Mutations in a nanobody designed against a Brevibacterium DUF3024 protein

The target was a DUF3024 domain-containing protein from Brevibacterium, with this sequence: MAIPERDIRRIEEWCLEHSPEELRQRTYVTCTVSRLLVTISLWNLCPGRSGEDHDWIEETFARLRYTASRGEWSIYRMNRNLRWRYYDLFMPSPDINAALRCIDRDETFAFWG

The starting nanobody, numbered sequentially along its chain, was: QVQLQESGGGLVQAGGSLRLSCAASGTIGSILLMGWYRQAPGKEREFVATIHDDGSTLYADSVKGRFTISRDNAKNTVYLQMNSLKPEDTAVYYCAVRVTPPYHPYLRRVYWGQGTQVTVSS

Folding the sequences together gives this model.
């Protein structure tokens, strides 16, 4: 059982929407698919410690899980101990757009910072 | 380049009320989300309430019905009206905002306040 191709395309579109071309030299979002998981990271170009160089810094902040037996998406967040925790304010849903909108709105400051 | 100024904390007896305020200033394009977290001694910081730019609100179950969040977009200020306070509400309350800067409308920045102490005595 696999993630529906239509859902993969929507997730990729969402990542592009969060990675506008004019900003990609400084920041972008990646979505990495592995089996039934989609891991979401924010990349920012930050000044190096001494200010000489810039370093790309990755912050992995959200994970979407597809439960194939139920055809549903769930959301996980990264906690302070760098562990994935189920995000219980989002009820599992077959609608990938609902999951992505939940991450976008981030009504608990759980994902974007 | 955003500063948060919290006020309204203090000592109150159980059953009493307090109103917290948090004003955001500086270089702000849009404020997408404003809210409050709290942290009691020895505990993790916990979600209290948020209000989105469209006015929709979310509350932790422990405060639902007792706390009301509101915002004044003209003043870039969020308020937390806390009624029927319990000793369990004792904590440092932190304001948070998520903004877009005016020159990068797709970037998101989150700023946290320094915290204001709320103490509810029996």
């Amino acid at each position: 059982m696999a993630i529906p191709e239509r859902d993969i395309r929507r997730i990729e579109e969402w990542c592009l929407e969060h990675s506008p071309e004019e900003l990609r030299q400084r920041t972008y979002v990646t979505c990495t698919v592995s089996r039934l998981l989609v891991t979401i990271s924010l990349w920012n170009l930050c000044p190096g410690r001494s200010g000489e160089d810039h370093d790309w810094i990755e912050e992995t902040f959200a994970r979407l899980r597809y439960t194939a037996s139920r055809g549903e998406w769930s959301i996980y967040r990264m906690n302070r101990n760098l562990r994935w925790r189920y995000y219980d304010l989002f009820m599992p849903s077959p609608d990938i757009n609902a999951a992505l909108r939940c991450i976008d709105r981030d009504e608990t400051f759980a994902f974007w910072g | 380049q955003v500063q948060l100024q919290e006020s309204g904390g203090g000592l109150v007896q159980a059953g009493g009320s307090l109103r917290l305020s948090c004003a955001a200033s500086g270089t702000i394009g849009s404020i997408l989300l404003m809210g409050w977290y709290r942290q009691a001694p020895g505990k993790e910081r916990e979600f209290v309430a948020t209000i989105h730019d469209d006015g929709s609100t979310l509350y932790a179950d422990s405060v639902k019905g007792r706390f009301t969040i509101s915002r004044d977009n003209a003043k870039n200020t969020v308020y937390l009206q806390m009624n029927s306070l319990k000793p369990e509400d004792t904590a440092v309350y932190y304001c948070a905002v998520r903004v877009t800067p005016p020159y990068h409308p797709y970037l998101r920045r989150v700023y946290w306040g320094q915290g204001t102490q709320v103490t509810v005595s029996s």

All structures and binding outcomes below were predicted by computer, and none was measured.

The first variant combined p.Arg98Gly and p.Leu107Ile in the binder's CDR3. Arg98 had formed a salt bridge with target Asp106 and hydrogen bonds to the target backbone at Arg105 and Asp106, while Leu107 lay against target Thr27. The pair was predicted to improve binding greatly and became the current lead. Gly98 only grazed target Phe109, Ile107 settled against target Pro20 and Leu23, and binder Tyr106 moved onto target Glu17 and His18. Removing the long arginine may have let the loop reseat, but neither mutation could be credited alone.

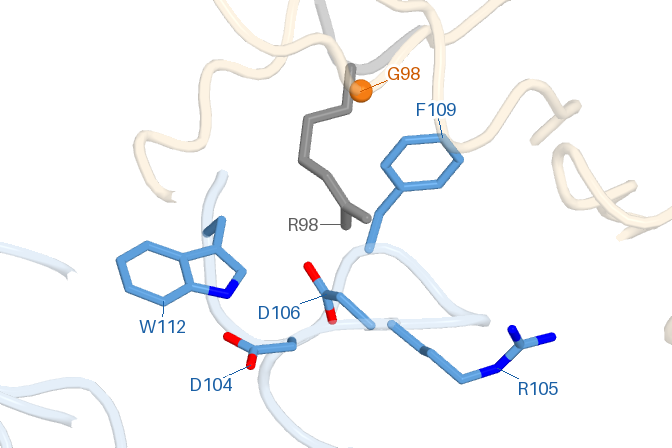
Binder p.Arg98Gly near target Arg105, Asp106 and Phe109, with the old side chain gray, the new one orange and target residues blue. The close-ups each come from a single predicted structure, whose polar contacts are dashed; the text goes by what most predictions agree on, which may be fewer bonds.

The CDR3 mutation p.Tyr106Arg replaced the ring resting on target Glu17 and His18. It scored about level with the current lead and was not kept. Arginine retained that packing, formed salt bridges with target Glu17 and Asp104, and made a backbone hydrogen bond with His18. It also approached target Arg10, whose like charge may have offset these gains.

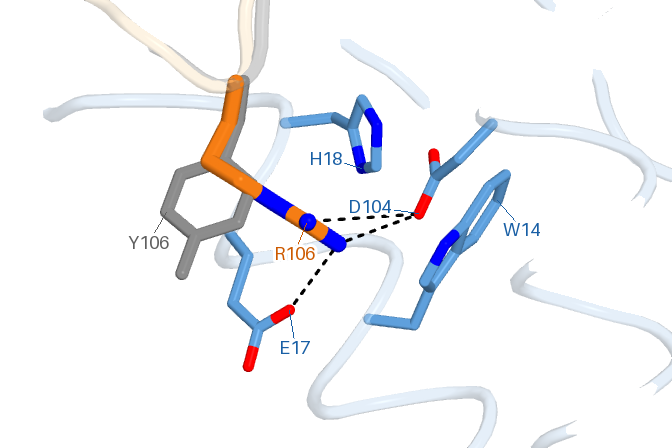
Binder p.Tyr106Arg with target Glu17, His18 and Asp104.

In CDR3, p.Ile107Ser was paired with p.Arg108Asn. Ile107 had touched target Pro20 and Leu23, while Arg108 lay on target Trp112 and hydrogen-bonded to the backbone of target Asp104. The calculation strongly disfavored the pair and yielded no reliable binding arrangement. Two short polar side chains probably covered these nonpolar surfaces poorly, although their effects were not separated.

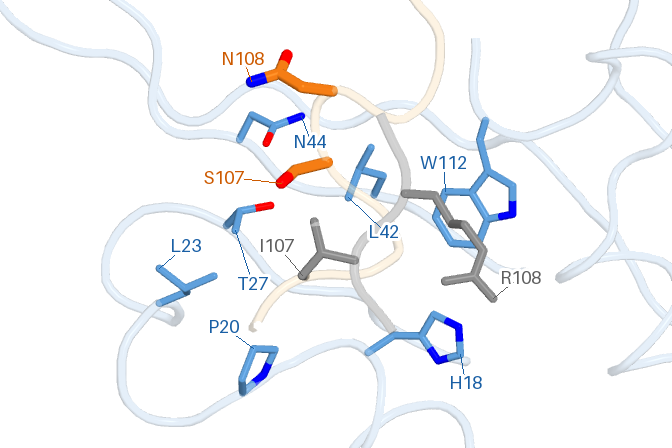
Binder p.Ile107Ser and p.Arg108Asn, overlaid on the earlier pose, near target Pro20, Leu23 and Trp112.

The mutation p.His104Asn altered a CDR3 residue in contact with Glu22 and Leu23 of a target helix. It scored below the current lead. Asparagine touched only Leu23. Binder Arg109 gained a hydrogen bond to target Asn44, but Ile107 lost its packing and the binder's own Trp112 lost a hydrogen bond to the backbone of target Gly113. The histidine ring may have helped position the surrounding loop.

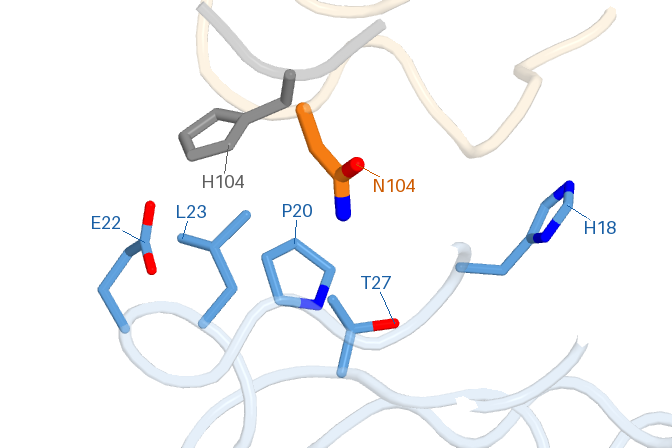
Binder p.His104Asn with target Glu22 and Leu23.

Another variant joined p.Leu33Phe in CDR1 to p.Tyr106Val in CDR3. Leu33 had rested on target Glu107 and Phe109, and Tyr106 on target Glu17 and His18. Together the mutations were predicted to impair binding severely, and the complex could not be modelled with confidence. Crowding by phenylalanine, the short reach of valine, or both could have been responsible.

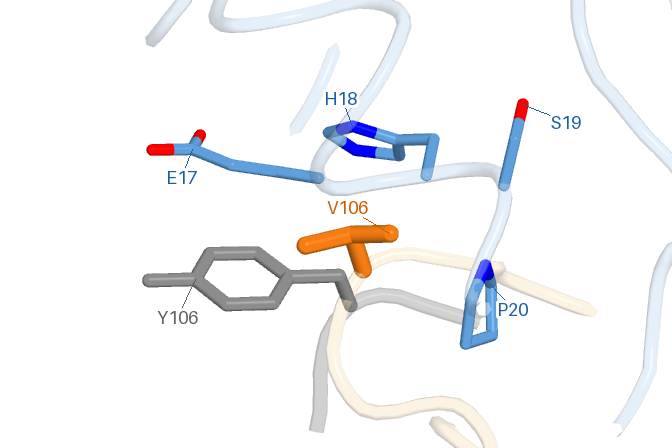
Binder p.Tyr106Val, overlaid on the earlier pose, near target Glu17 and His18.

In CDR2, p.Leu58Phe enlarged a residue that only brushed target Leu89, Glu107 and Thr108. The calculation disfavored it. Phenylalanine made fuller contact with Leu89 and Thr108, so the contacts did not explain the decline.

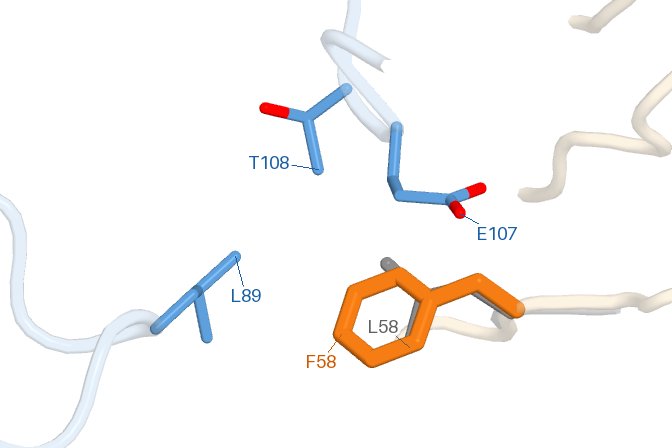
Binder p.Leu58Phe with target Leu89, Glu107 and Thr108.

The CDR1 mutation p.Gly35Asp added an acidic side chain where glycine had lightly touched target Phe109. This variant scored far below the current lead, with no dependable placement on the target. Glycine probably left room for the Phe109 ring, whereas aspartate would put both bulk and charge beside it.

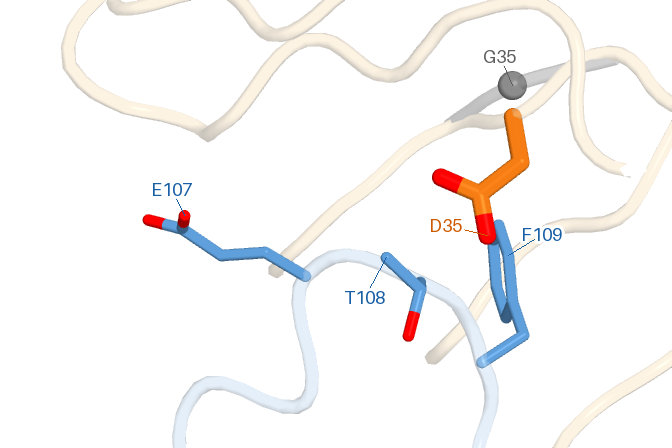
Binder p.Gly35Asp, overlaid on the earlier pose, near target Glu107, Thr108 and Phe109.

With p.Val110Arg, a charged residue replaced the CDR3 valine lying against target Phe109, Trp112 and Gly113. The change was predicted to impair binding greatly. Arginine still touched Phe109 and hydrogen-bonded to the target backbone at Phe109, Phe111 and Gly113. However, it no longer packed against target Trp112, and binder Trp112 lost its hydrogen bond to target Gly113. The new polar contacts apparently could not replace a compact hydrophobic fit.

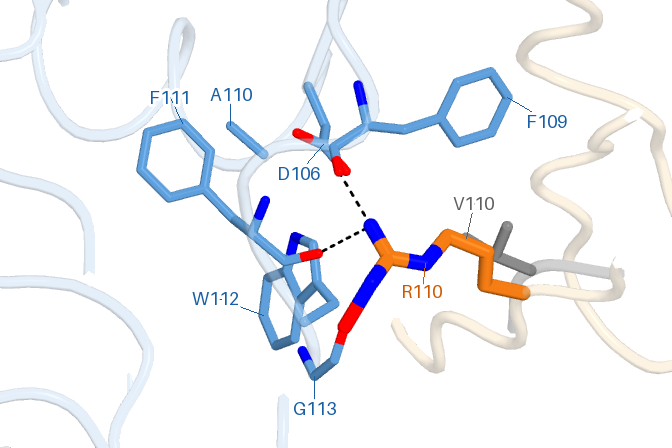
Binder p.Val110Arg with target Phe109, Phe111, Trp112 and Gly113.

The mutation p.Tyr106Pro again changed the CDR3 residue facing target Glu17 and His18. It was strongly disfavored, and the binder's position became uncertain. Since arginine had been tolerated, an aromatic ring seemed dispensable. Proline probably lacked the reach of either residue and may also have distorted the loop backbone.

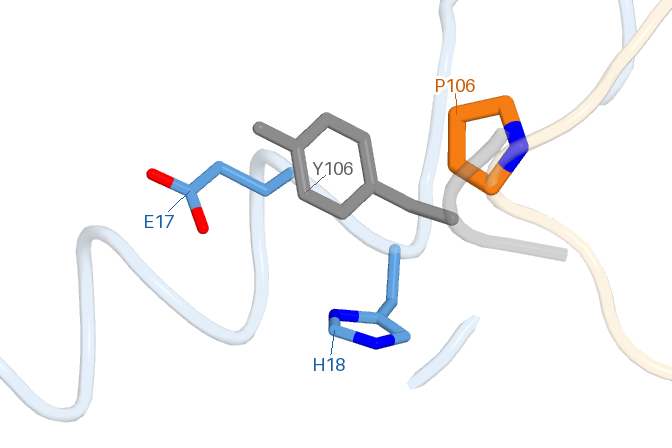
Binder p.Tyr106Pro with target Glu17 and His18.

The CDR3 mutations p.Ile107Val and p.Val110Glu came together, affecting the contacts of Ile107 with target Pro20 and Leu23 and of Val110 with target Phe109, Trp112 and Gly113. The variant scored far below the current lead and gave no trustworthy complex. A charge at position 110 was the likelier cause, given the arginine result, but shortening Ile107 may have contributed.

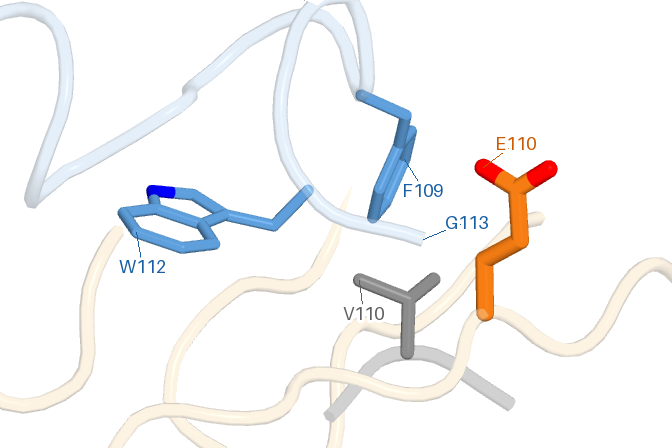
Binder p.Val110Glu with target Phe109, Trp112 and Gly113.

In CDR3, p.Gly98Val placed a branched side chain where glycine had made only slight contact with target Phe109. The calculation disfavored it by a wide margin. Valine packed against Phe109, but binder Val110 lost its own contact with that ring. Branching so close to the backbone may have disturbed the fit of neighboring residues.

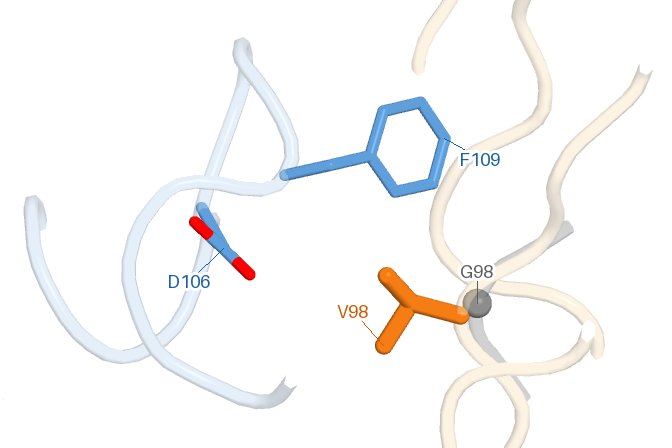
Binder p.Gly98Val with target Asp106 and Phe109.

The next variant carried p.Leu58Val in CDR2 and p.Val97Gln in CDR3. Leu58 had skimmed target Leu89, Glu107 and Thr108, and Val97 had skimmed target Phe109. Predicted binding was essentially unchanged, and the current lead stayed. Val58 lay against Glu107, Gln97 remained marginal, and several CDR3 contacts were exchanged for others. Both positions seemed peripheral, although opposing effects could have cancelled.

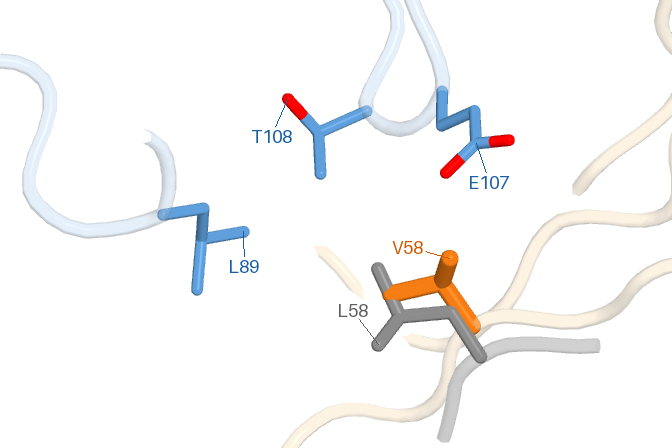
Binder p.Leu58Val with target Leu89, Glu107 and Thr108.

Within CDR1, p.Leu33Pro was combined with p.Gly35Leu. Leu33 had covered target Glu107 and Phe109, and Gly35 sat at the edge of that same ring. The pair was predicted to impair binding heavily, and no convincing pose emerged. Proline may have strained the backbone, while leucine may have intruded on the space around Phe109.

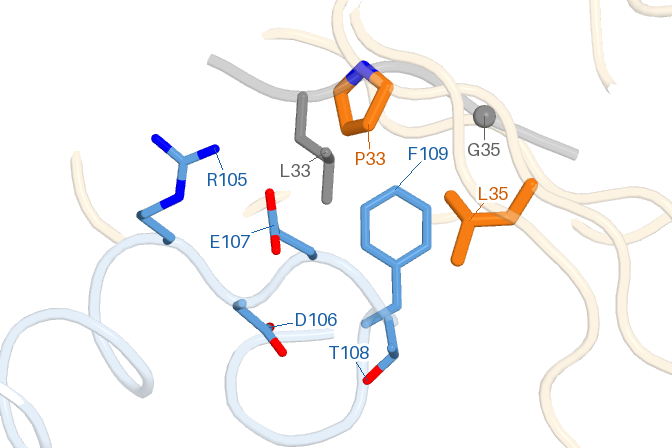
Binder p.Leu33Pro and p.Gly35Leu with target Glu107, Thr108 and Phe109.

The mutation p.Arg108Lys kept the charge of a CDR3 residue that lay on target Trp112 and hydrogen-bonded to the backbone of target Asp104. It scored below the current lead. Lysine preserved both interactions and added packing against Asp104, leaving no evident cause among the contacts.

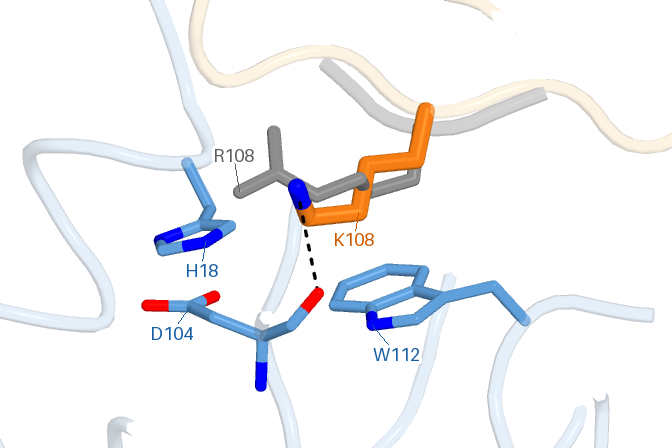
Binder p.Arg108Lys with target His18, Asp104 and Trp112.

The mutation p.Pro101Leu changed a CDR3 residue that had no consistent contact with the target. The calculation favored it, and this variant became the current lead. Leucine itself only grazed target Leu23. Elsewhere, binder Leu58 gained contact with target Glu107, His104 shifted from target Glu22 to His18, Tyr106 reached target Asp104, and Ile107 left target Pro20 and Leu23. The benefit may have been indirect, with the loop adjusting once the rigid proline was removed.

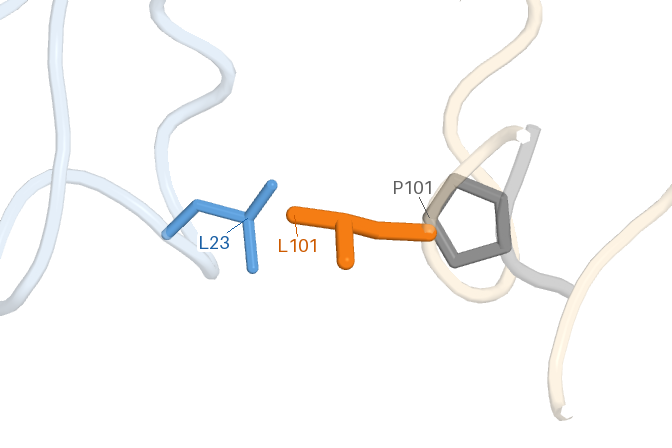
Binder p.Pro101Leu with target Leu23.

On this background, p.Gly98Leu again filled the CDR3 position where glycine had scarcely reached target Phe109. It was predicted to improve binding and was carried forward as the current lead. Leucine packed against both Phe109 and Trp112 of the target. The preceding shifts partly reversed, with binder His104 returning to target Glu22 and Ile107 to target Pro20. Leucine is uncharged, unlike the original arginine, and branches farther from the backbone than valine, which may have let it span both rings without crowding. Valine, however, had been tested only with Pro101 present.

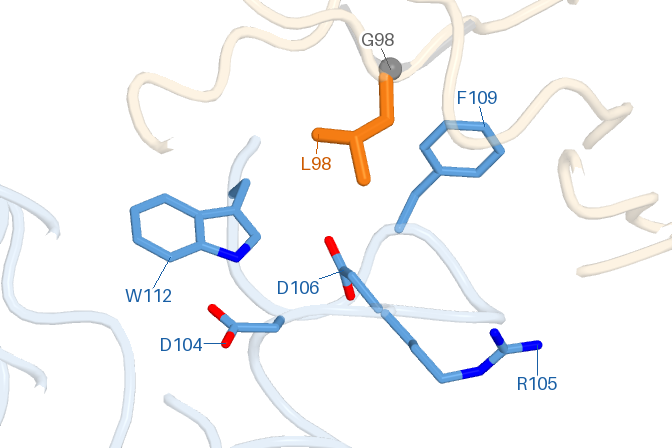
Binder p.Gly98Leu with target Asp106, Phe109 and Trp112.

A further variant paired p.Gly35Ile in CDR1 with p.Thr50Ala in CDR2. Gly35 had bordered target Phe109, while Thr50 touched target Glu107 and Phe109 and hydrogen-bonded to the Glu107 backbone. It scored far below the current lead and could not be placed reliably. Alanine lacked the threonine hydroxyl, and isoleucine probably crowded Phe109, in line with the other replacements of Gly35. Their individual effects remained unresolved.

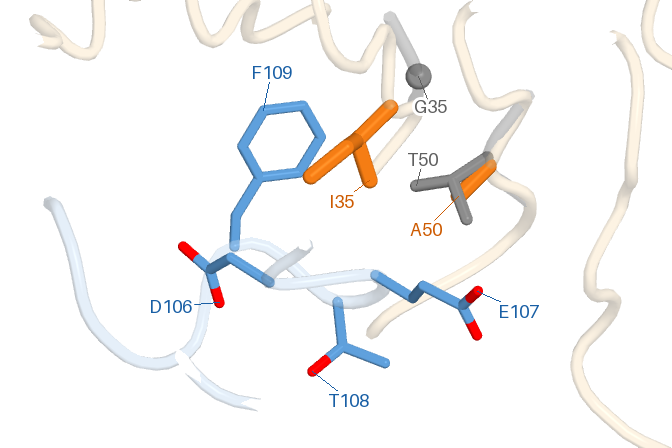
Binder p.Gly35Ile and p.Thr50Ala, overlaid on the earlier pose, near target Glu107, Thr108 and Phe109.

The mutation p.Leu98Met exchanged the CDR3 leucine lying on target Phe109 and Trp112 for an unbranched hydrophobic residue. The calculation showed no clear preference, so leucine was retained. Methionine covered both rings and also reached target Asp106, suggesting that either side chain could fill this space.

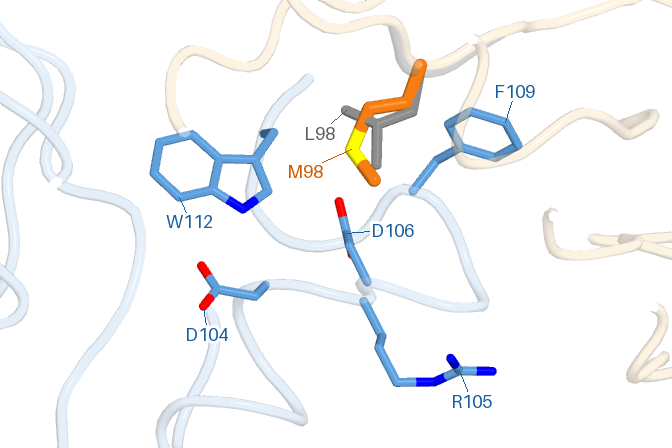
Binder p.Leu98Met with target Asp106, Phe109 and Trp112.

The CDR3 mutation p.Arg108Lys was tested again, now alongside Leu98 and Leu101. Here arginine packed against target Asp104 and Trp112 and hydrogen-bonded to the Asp104 backbone. The variant scored about the same as the current lead and was not adopted. Lysine kept the packing and traded the backbone hydrogen bond for a salt bridge with Asp104. That exchange may have been roughly even, and the earlier penalty for lysine appeared to depend on the surrounding loop.

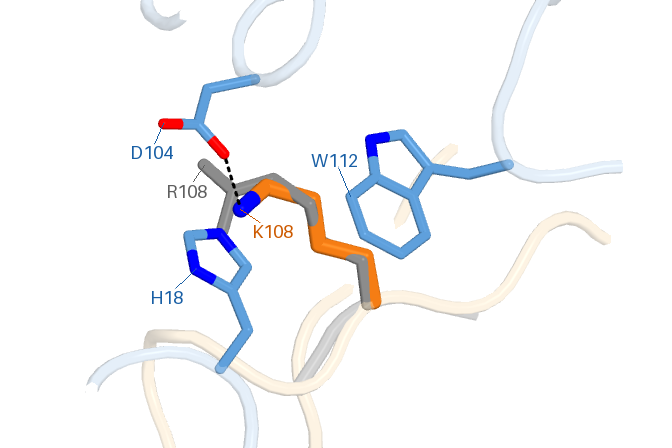
Binder p.Arg108Lys with target His18, Asp104 and Trp112.

The best design carried p.Arg98Leu, p.Pro101Leu and p.Leu107Ile. It scored far above the starting nanobody, and its interface was modelled with confidence. Its sequence was: QVQLQESGGGLVQAGGSLRLSCAASGTIGSILLMGWYRQAPGKEREFVATIHDDGSTLYADSVKGRFTISRDNAKNTVYLQMNSLKPEDTAVYYCAVLVTLPYHPYIRRVYWGQGTQVTVSS

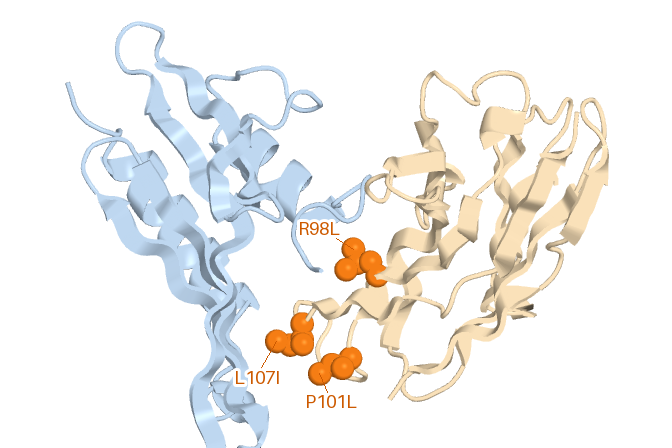
The final complex, with the target pale blue, the binder pale orange and side chains that differ from the start as orange spheres.

Overall, the predictions favored a close nonpolar fit around target Phe109 and Trp112. Binder Leu33, Tyr37, Thr50, Ala96, Leu98 and Val110 surrounded Phe109, with leucine or methionine preferred at position 98 and glycine at position 35. The polar contacts of the target loop were retained: binder Tyr37 and Thr50 hydrogen-bonded to its backbone, and His52, Asp54 and Ser56 engaged target Arg105. Most of these polar residues were never varied, so their importance was inferred from the structures.

Toward the target helices, the calculation favored leucine over proline at binder position 101, histidine at 104, and a long side chain such as tyrosine or arginine at 106. Hydrophobic Ile107 remained against target Pro20 and Leu23, and a long basic residue at 108, most consistently arginine, suited target Asp104 and Trp112. The predictions argued against a side chain at binder position 35, charge at 110, valine at 98, proline at 106 and phenylalanine at 58. Extra hydrogen bonds or salt bridges did not by themselves improve predicted binding.